Engineer: The target is a GNAT family acetyltransferase from Leucobacter komagatae.

Target sequence: MRLAREADVGAIFAVRLAVRENVLTMAELARLGVTPESFRELIRASADTWVAERDGIVVGFGSVDREEGSVFALFVDPGSSGLGIGDAILSRLEASLFADCETIWLETGAESGAAQFYARRGWRVTVALADGDVRMEKSRSASVGGPGASRR

Starting minibinder: SDEGLTPEEREEARLRRKVQINLLGPTPDMPSHHKRIIAKWLRNQIAAAERSGAPQEDIDFLRETLGRVQ

Structure prediction before any mutation:
């Protein structure tokens, strides 16, 4: 696990496109100001996006919003599913957020596989949202190990 | 660095970042909160384009895009 670099932008695009069918063309995205260069600028401006590599190939990425304390994005190439890559990404995003936040949050579909994935990782539903989503939260104290953490 | 930005400018930068991540590959069945974020940003862009007197072609594109991601 490592922070995304500008050189990762092509691979991040490839992972995101492999997950879902595109609705917008690259030309349409460019008209909205979404381009490889605008994404490189985002990577330069913040340490908020992390990549997972397998055999030197980027196979997943995730992103946080540090100001609000949230996990915003987590994507894994479908060809690499079931390898614990999602777990590794989430663990890094949690560690990054817990450096500055006591409680972190995300929103996801209440009946989704993502909600079950987060629940198995110690996230709790705290708010039911109107459109079939939930807010889930995790606290720094819940993520800390047992009594031997500082003295063992 | 976004130091020295007003709270409003910081919120726009945060929203734009989330839009960029989601618009790399928007889908009809993306999670509802991603759709809400993209739609909010597009509505803000439409409002700004209307206030500035942008070409109708550009406003129409934004409105069409909003319809495709909701």
């Amino acid at each position: 696990m490592r922070l995304a670099r500008e050189a990762d932008v092509g691979a991040i695009f490839a992972v995101r496109l492999a997950v879902r069918e595109n609705v917008l063309t690259m030309a349409e995205l460019a008209r909205l100001g979404v381009t490889p260069e605008s994404f490189r600028e985002l990577i330069r401006a913040s340490a908020d996006t992390w990549v997972a590599e397998r055999d030197g190939i980027v196979v997943g990425f995730g992103s946080v919003d540090r100001e609000e304390g949230s996990v915003f994005a987590l994507f894994v190439d479908p060809g690499s599913s079931g390898l614990g890559i999602g777990d590794a990404i989430l663990s890094r995003l949690e560690a990054s957020l817990f450096a500055d936040c006591e409680t972190i949050w995300l929103e996801t579909g209440a009946e989704s596989g993502a909600a079950q994935f987060y629940a198995r990782r110690g996230w709790r539903v705290t708010v039911a949202l109107a459109d079939g989503d939930v807010r889930m939260e995790k606290s720094r104290s819940a993520s800390v190990g047992g009594p031997g953490a500082s003295r063992r | 660095s976004d130091e020295g930005l007003t709270p409003e400018e910081r919120e726009e930068a945060r929203l734009r970042r989330k839009v960029q991540i989601n618009l790399l590959g928007p889908t009809p069945d993306m999670p509802s909160h991603h759709k809400r974020i993209i739609a909010k940003w597009l509505r803000n862009q439409i409002a700004a384009a209307e206030r500035s007197g942008a070409p109708q072609e550009d406003i129409d594109f934004l409105r069409e895009t909003l319809g495709r991601v909701q």

Analyst: Every structure and binding effect here is computed rather than measured.

Engineer: How does the binder fare with L24I/S32T/F61D?

Analyst: It is a large predicted loss, with no reliable bound structure. Originally, binder Leu24 in helix 1 rests against target Phe13 and Phe39, Ser32 in helix 2 grazes target Asp133, and Phe61 in helix 3 covers target Glu28, Arg31 and Leu32. Swapping that ring for a negative charge near Glu28 could be costly, but the mutations are not separated.

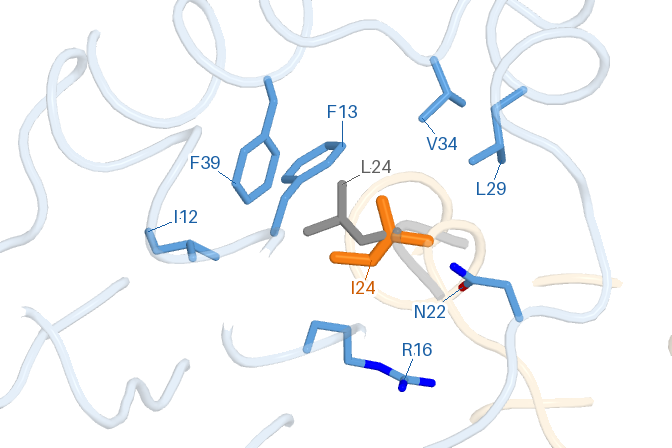
L24I near target Phe13 and Phe39, with the old side chain gray, the new one orange and target residues blue. Each close-up shows one of several predicted models, with close polar atoms joined by dashes; a bond that most other predictions lack is treated as absent in the text.

Engineer: What about H33Q/D58E?

Analyst: It scores level with the starting design, which remains the incumbent. In helix 2, Gln33 keeps histidine's contact with target Glu107 and adds Trp105, but drops a hydrogen bond to Asp133. In helix 3, Glu58 loses aspartate's salt bridge to target Arg31.

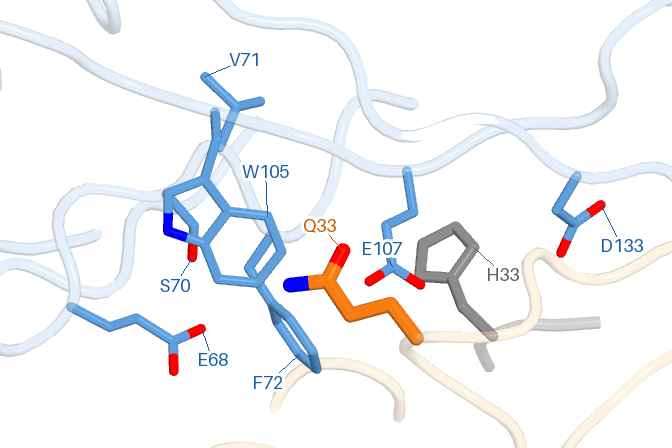
H33Q beside target Trp105, Glu107 and Asp133.

Engineer: And R10Q/K18I, both in helix 1?

Analyst: The predicted effect is neutral, so neither is kept. Gln10 gives up a salt bridge to target Glu67. Ile18 gives up those to target Asp65 and Glu68 but still lies against Asp65 and Phe72. These charge pairs seem dispensable, although a new one between binder Arg17 and target Asp48 may compensate.

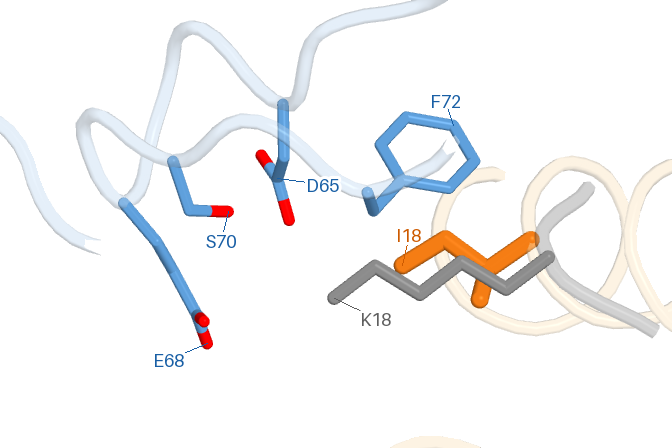
K18I with target Asp65, Glu68 and Phe72.

Engineer: What does G25F/H33Q/D58E do?

Analyst: It gives a predicted gain and becomes the incumbent. H33Q/D58E alone was neutral, which points to G25F, at the end of helix 1. Yet Phe25 only brushes target Arg16, to which glycine made a backbone hydrogen bond, so its own contacts do not explain the gain. Gln33 again meets target Trp105 and Glu107. Glu58 leaves the interface, and binder Glu57 pairs with target Arg31 instead.

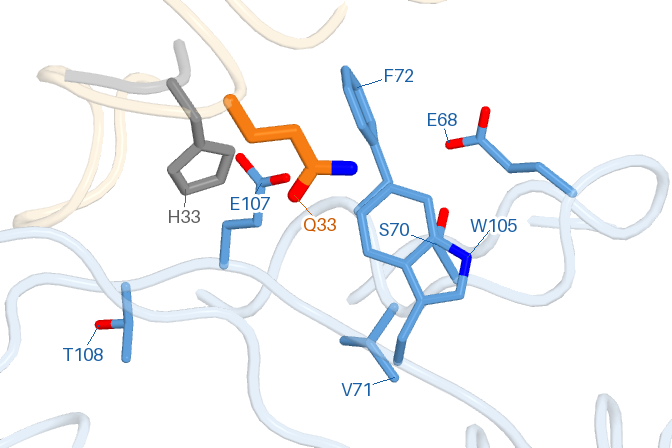
H33Q among target Phe72, Trp105 and Glu107.

Engineer: How does R16S/E57W compare?

Analyst: It scores far below the incumbent, and its placement on the target is uncertain. Binder Arg16, in helix 1, had hydrogen-bonded to the backbone of target Gly33, while Glu57 paired with target Arg31. Serine may be too short and tryptophan cannot form a salt bridge, but either mutation could be responsible.

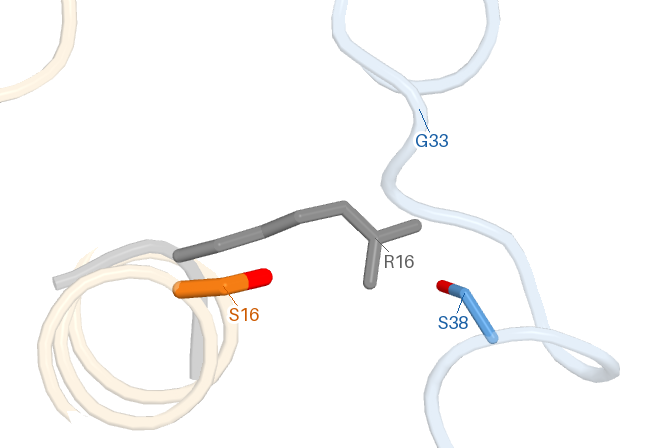
R16S near target Gly33 and Ser38.

Engineer: What happens with L23E/F61Y?

Analyst: The predicted effect is strongly negative, with no dependable complex. Binder Leu23, in helix 1, had leaned on target Leu29, so glutamate plausibly puts a charge into hydrophobic surroundings. Tyrosine also adds a hydroxyl to the ring covering target Glu28, Arg31 and Leu32, and its share is unknown.

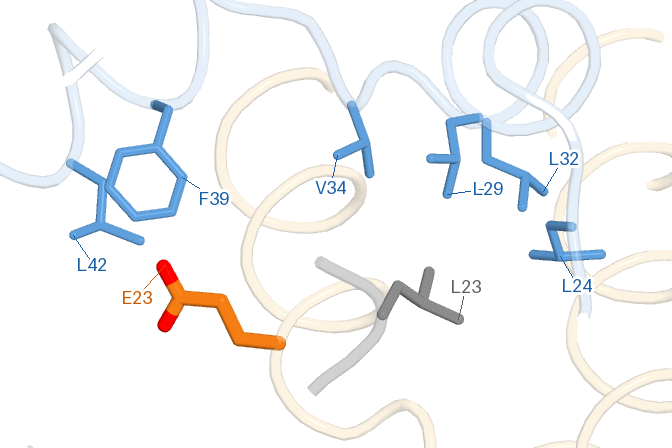
L23E, laid onto the earlier design's pose, near target Leu29, Leu32 and Val34.

Engineer: And L24M/F61H?

Analyst: This is expected to be a much weaker binder, again without a trustworthy pose. Binder Leu24 had nestled among target Phe13, Arg16, Val34 and Phe39. Methionine is more flexible, and histidine offers target Leu32 a smaller, more polar ring than phenylalanine. Either could loosen the hydrophobic fit.

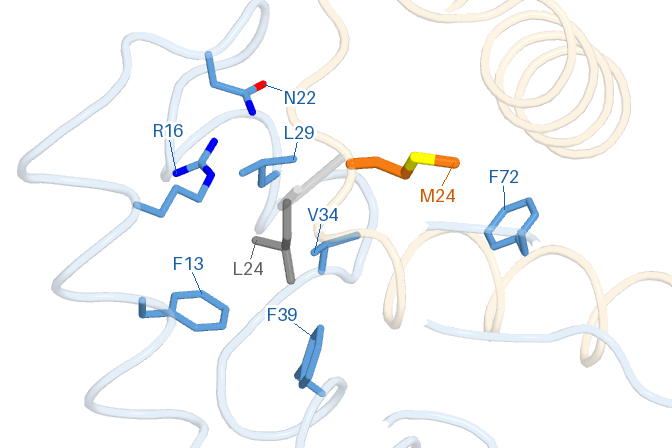
L24M, overlaid on the earlier design's pose, among target Phe13, Arg16, Val34 and Phe39.

Engineer: What comes of E57D/L62F in helix 3?

Analyst: There is no appreciable predicted change, and the incumbent stays. The shorter Asp57 loses the salt bridge to target Arg31, while Phe62 makes fuller contact with target Leu32 than leucine did. The effects may cancel, or both may be small.

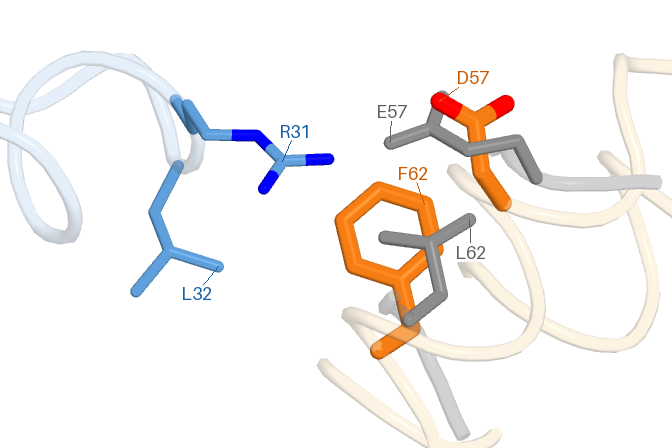
E57D/L62F beside target Arg31 and Leu32.

Engineer: Then W41R/E57D?

Analyst: That brings a large predicted loss. Binder Trp41, in helix 2, lay against target Leu32, which arginine hardly reaches, and Asp57 again loses the bridge to target Arg31. Since E57D was tolerated alongside L62F, suspicion falls on W41R, which replaces a broad aromatic surface with a charge.

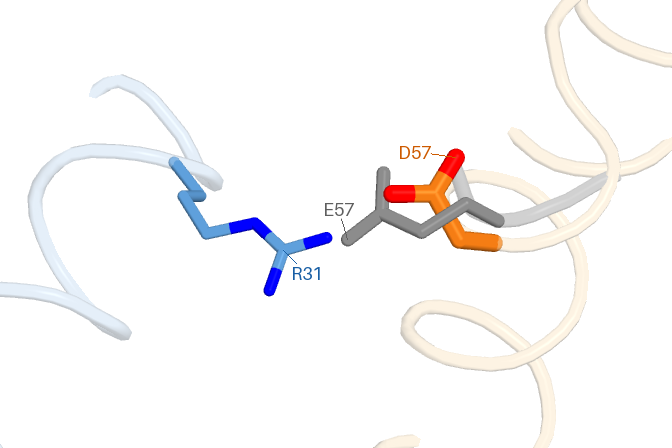
E57D next to target Arg31.

Engineer: How about F25Y/T27I/E57I?

Analyst: It scores below the incumbent. Tyr25 gains contacts with target Ala73, Leu74 and Phe75, including a hydrogen bond to the Leu74 backbone. Ile27, in the loop after helix 1, just skims target Asn22, and Ile57 gives up the Arg31 salt bridge. Binder Gln33 also loses target Trp105. The cause is unclear, but new contacts alone do not ensure a predicted gain.

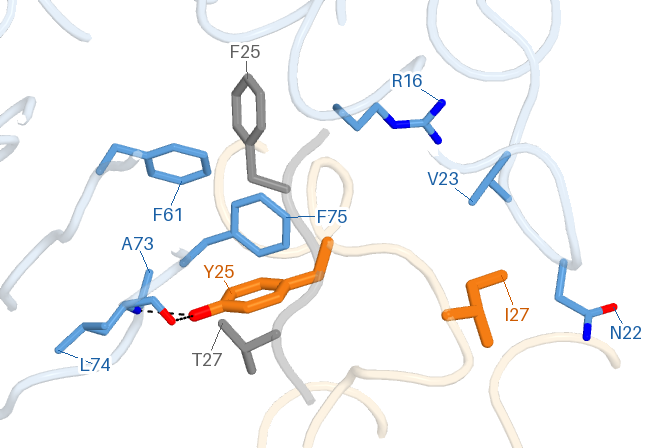
F25Y/T27I with target Asn22, Ala73, Leu74 and Phe75.

Engineer: Where does R17D/Q33L/L62F land?

Analyst: It scores about even and is not carried forward. Asp17, in helix 1, still contacts target Leu42 despite the reversed charge. Leu33 meets target Trp105 and Glu107 as glutamine did, and Phe62 again reaches target Leu32. Positions 17 and 33 appear permissive.

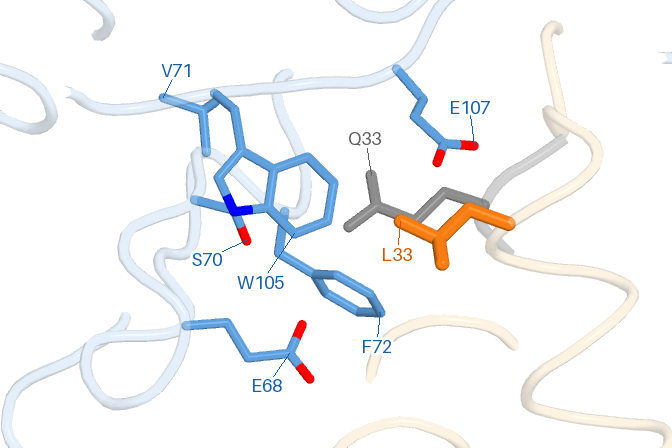
Q33L beside target Trp105 and Glu107.

Engineer: What is the result for K18R/N22A?

Analyst: The predicted effect is positive, making this the incumbent. In helix 1, Arg18 preserves lysine's salt bridges to target Asp65 and Glu68, while Ala22 has less contact with target Phe72 than asparagine had. Binder Phe25 now reaches target Val15, Val19 and Phe75. A smaller, helix-favoring alanine may let that ring settle in, though neither mutation is isolated.

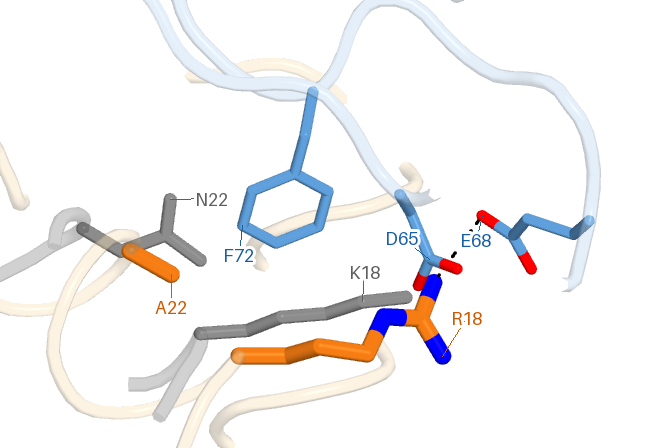
K18R/N22A near target Asp65, Glu68 and Phe72.

Engineer: And A22I/F61W/V69G?

Analyst: Here there is a predicted loss. Ile22 restores contact with target Phe72, but binder Phe25 slips off target Val15 and Arg16, consistent with a small residue suiting position 22. Trp61 keeps phenylalanine's partners, and Gly69 removes a faint contact with target Val23 and may destabilize helix 3. The blame cannot be apportioned.

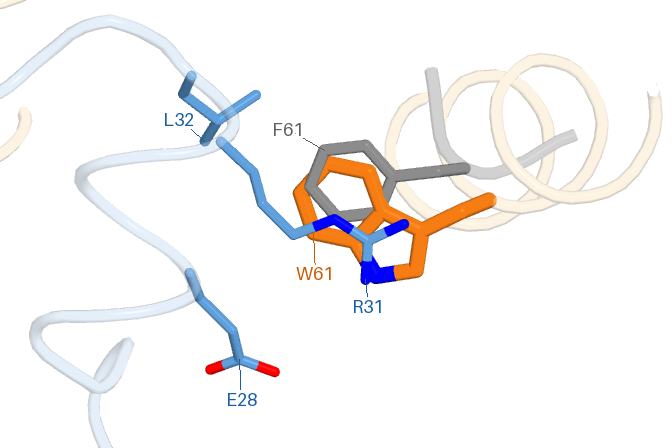
F61W against target Glu28, Arg31 and Leu32.

Engineer: What does R18L/P28K change?

Analyst: Its predicted effect is negligible, so the incumbent stands. Leu18 loses both salt bridges but lies against target Asp65 and Phe72, echoing the earlier isoleucine. In the loop, Lys28 engages target Glu21 and Val23 less than proline did, and forms no salt bridge despite its charge.

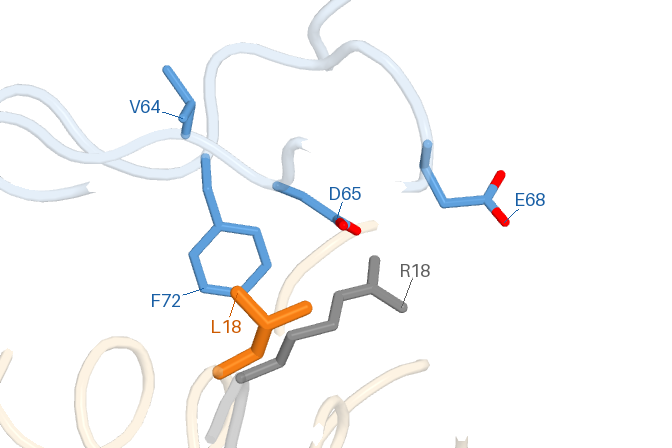
R18L with target Asp65, Glu68 and Phe72.

Engineer: How does R16W/R18K turn out?

Analyst: It is expected to be a stronger binder and takes over as the incumbent. Binder Arg16 no longer had a stable partner, whereas tryptophan lies across target Gly33 and Val34. Lys18 restores the starting residue and retains arginine's contacts. The new aromatic surface is the likelier cause, though it is not tested alone.

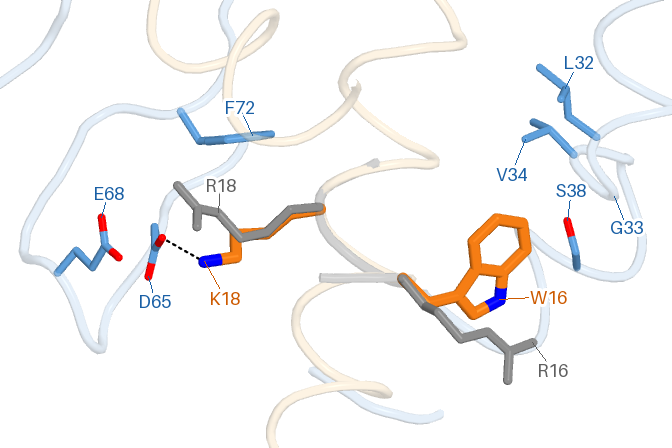
R16W/R18K with target Gly33, Val34, Asp65, Glu68 and Phe72.

Engineer: What about I21L by itself?

Analyst: It scores on a par with the incumbent and is not kept. In the middle of the helix 1 interface, leucine retains isoleucine's contacts with target Phe39, Leu42 and Phe72 and adds Ser63. This hydrophobic site seems to accept either branching pattern.

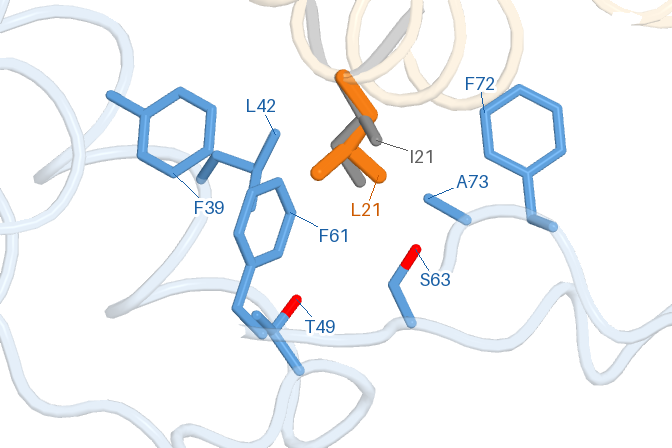
I21L among target Phe39, Leu42, Ser63 and Phe72.

Engineer: And P26N, at the start of the loop?

Analyst: The prediction is essentially unchanged, so proline stays. It only grazes target Arg16 and Asn22, while asparagine reaches target Val23. Neither that contact nor removing proline's rigid ring seems sufficient for a gain.

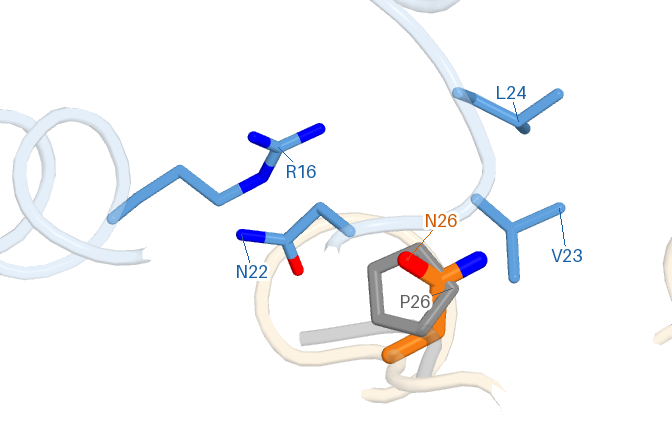
P26N near target Arg16, Asn22, Val23 and Leu24.

Engineer: How does R36N/F61W do?

Analyst: It scores much the same, and the incumbent remains. Asn36, in helix 2, loses arginine's salt bridge to target Glu107, while Trp61 still covers target Glu28, Arg31 and Leu32. A larger ring appears tolerable here, which shifts suspicion for the earlier loss toward A22I or V69G.

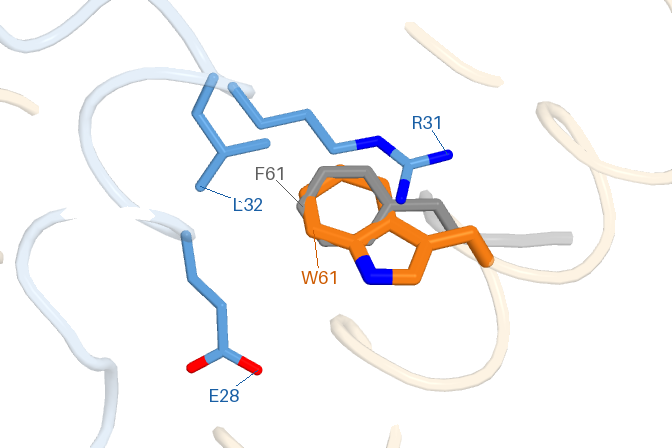
F61W beside target Glu28, Arg31 and Leu32.

Engineer: What does P26M do?

Analyst: It yields a predicted gain and becomes the incumbent. In place of proline's glancing contacts, Met26 lies along target Val23 and Leu24 and forms a backbone-to-backbone hydrogen bond with Val23. Asparagine also frees the backbone amide yet was neutral, so methionine's long hydrophobic side chain probably matters.

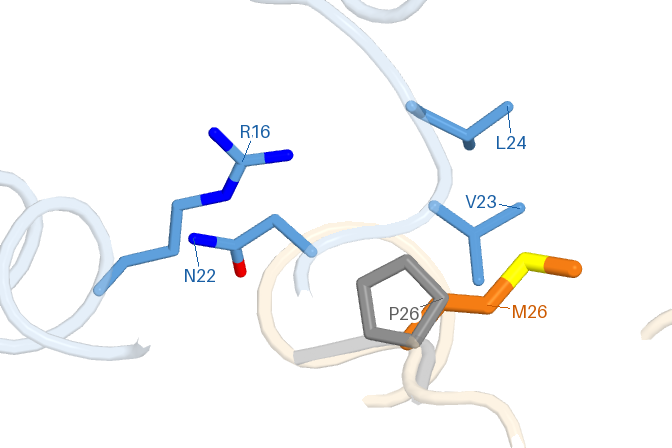
P26M with target Arg16, Asn22, Val23 and Leu24.

Engineer: Which design is best overall?

Analyst: That one, carrying R16W/N22A/G25F/P26M/H33Q/D58E. It scores far above the starting design, with a confidently predicted interface.

Final sequence: SDEGLTPEEREEARLWRKVQIALLFMTPDMPSQHKRIIAKWLRNQIAAAERSGAPQEEIDFLRETLGRVQ

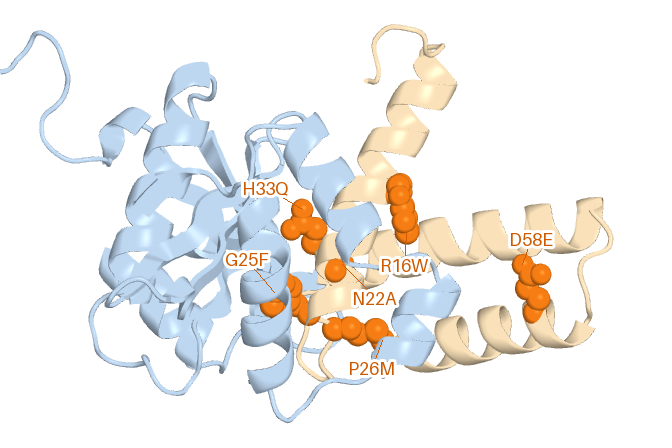
The whole final complex, with the target pale blue, the binder pale orange and side chains that differ from the start as orange spheres.

Engineer: So what does this target want from a binder?

Analyst: The predictions favor a hydrophobic face on helix 1 and the loop after it. Binder Ile21 or Leu21 meets target Phe39, Leu42 and Phe72, Leu23 meets Leu32 and Val34, and Leu24 meets Phe13 and Phe39. Binder Phe25 ends up among target Ile12, Val15, Phe61 and Phe75, perhaps helped by a small residue at position 22. At the edges, binder Trp16 covers target Gly33 and Val34, and Met26 covers target Val23 and Leu24.

They also favor aromatic cover for target Leu32, from binder Trp41 and phenylalanine or tryptophan at position 61. Salt bridges from binder positions 10, 18, 36 and 58 look negotiable. The predictions caution against charges at binder positions 23, 41 and 61, replacing binder Leu24, and the pairing R16S/E57W, though each warning rests on combined mutations.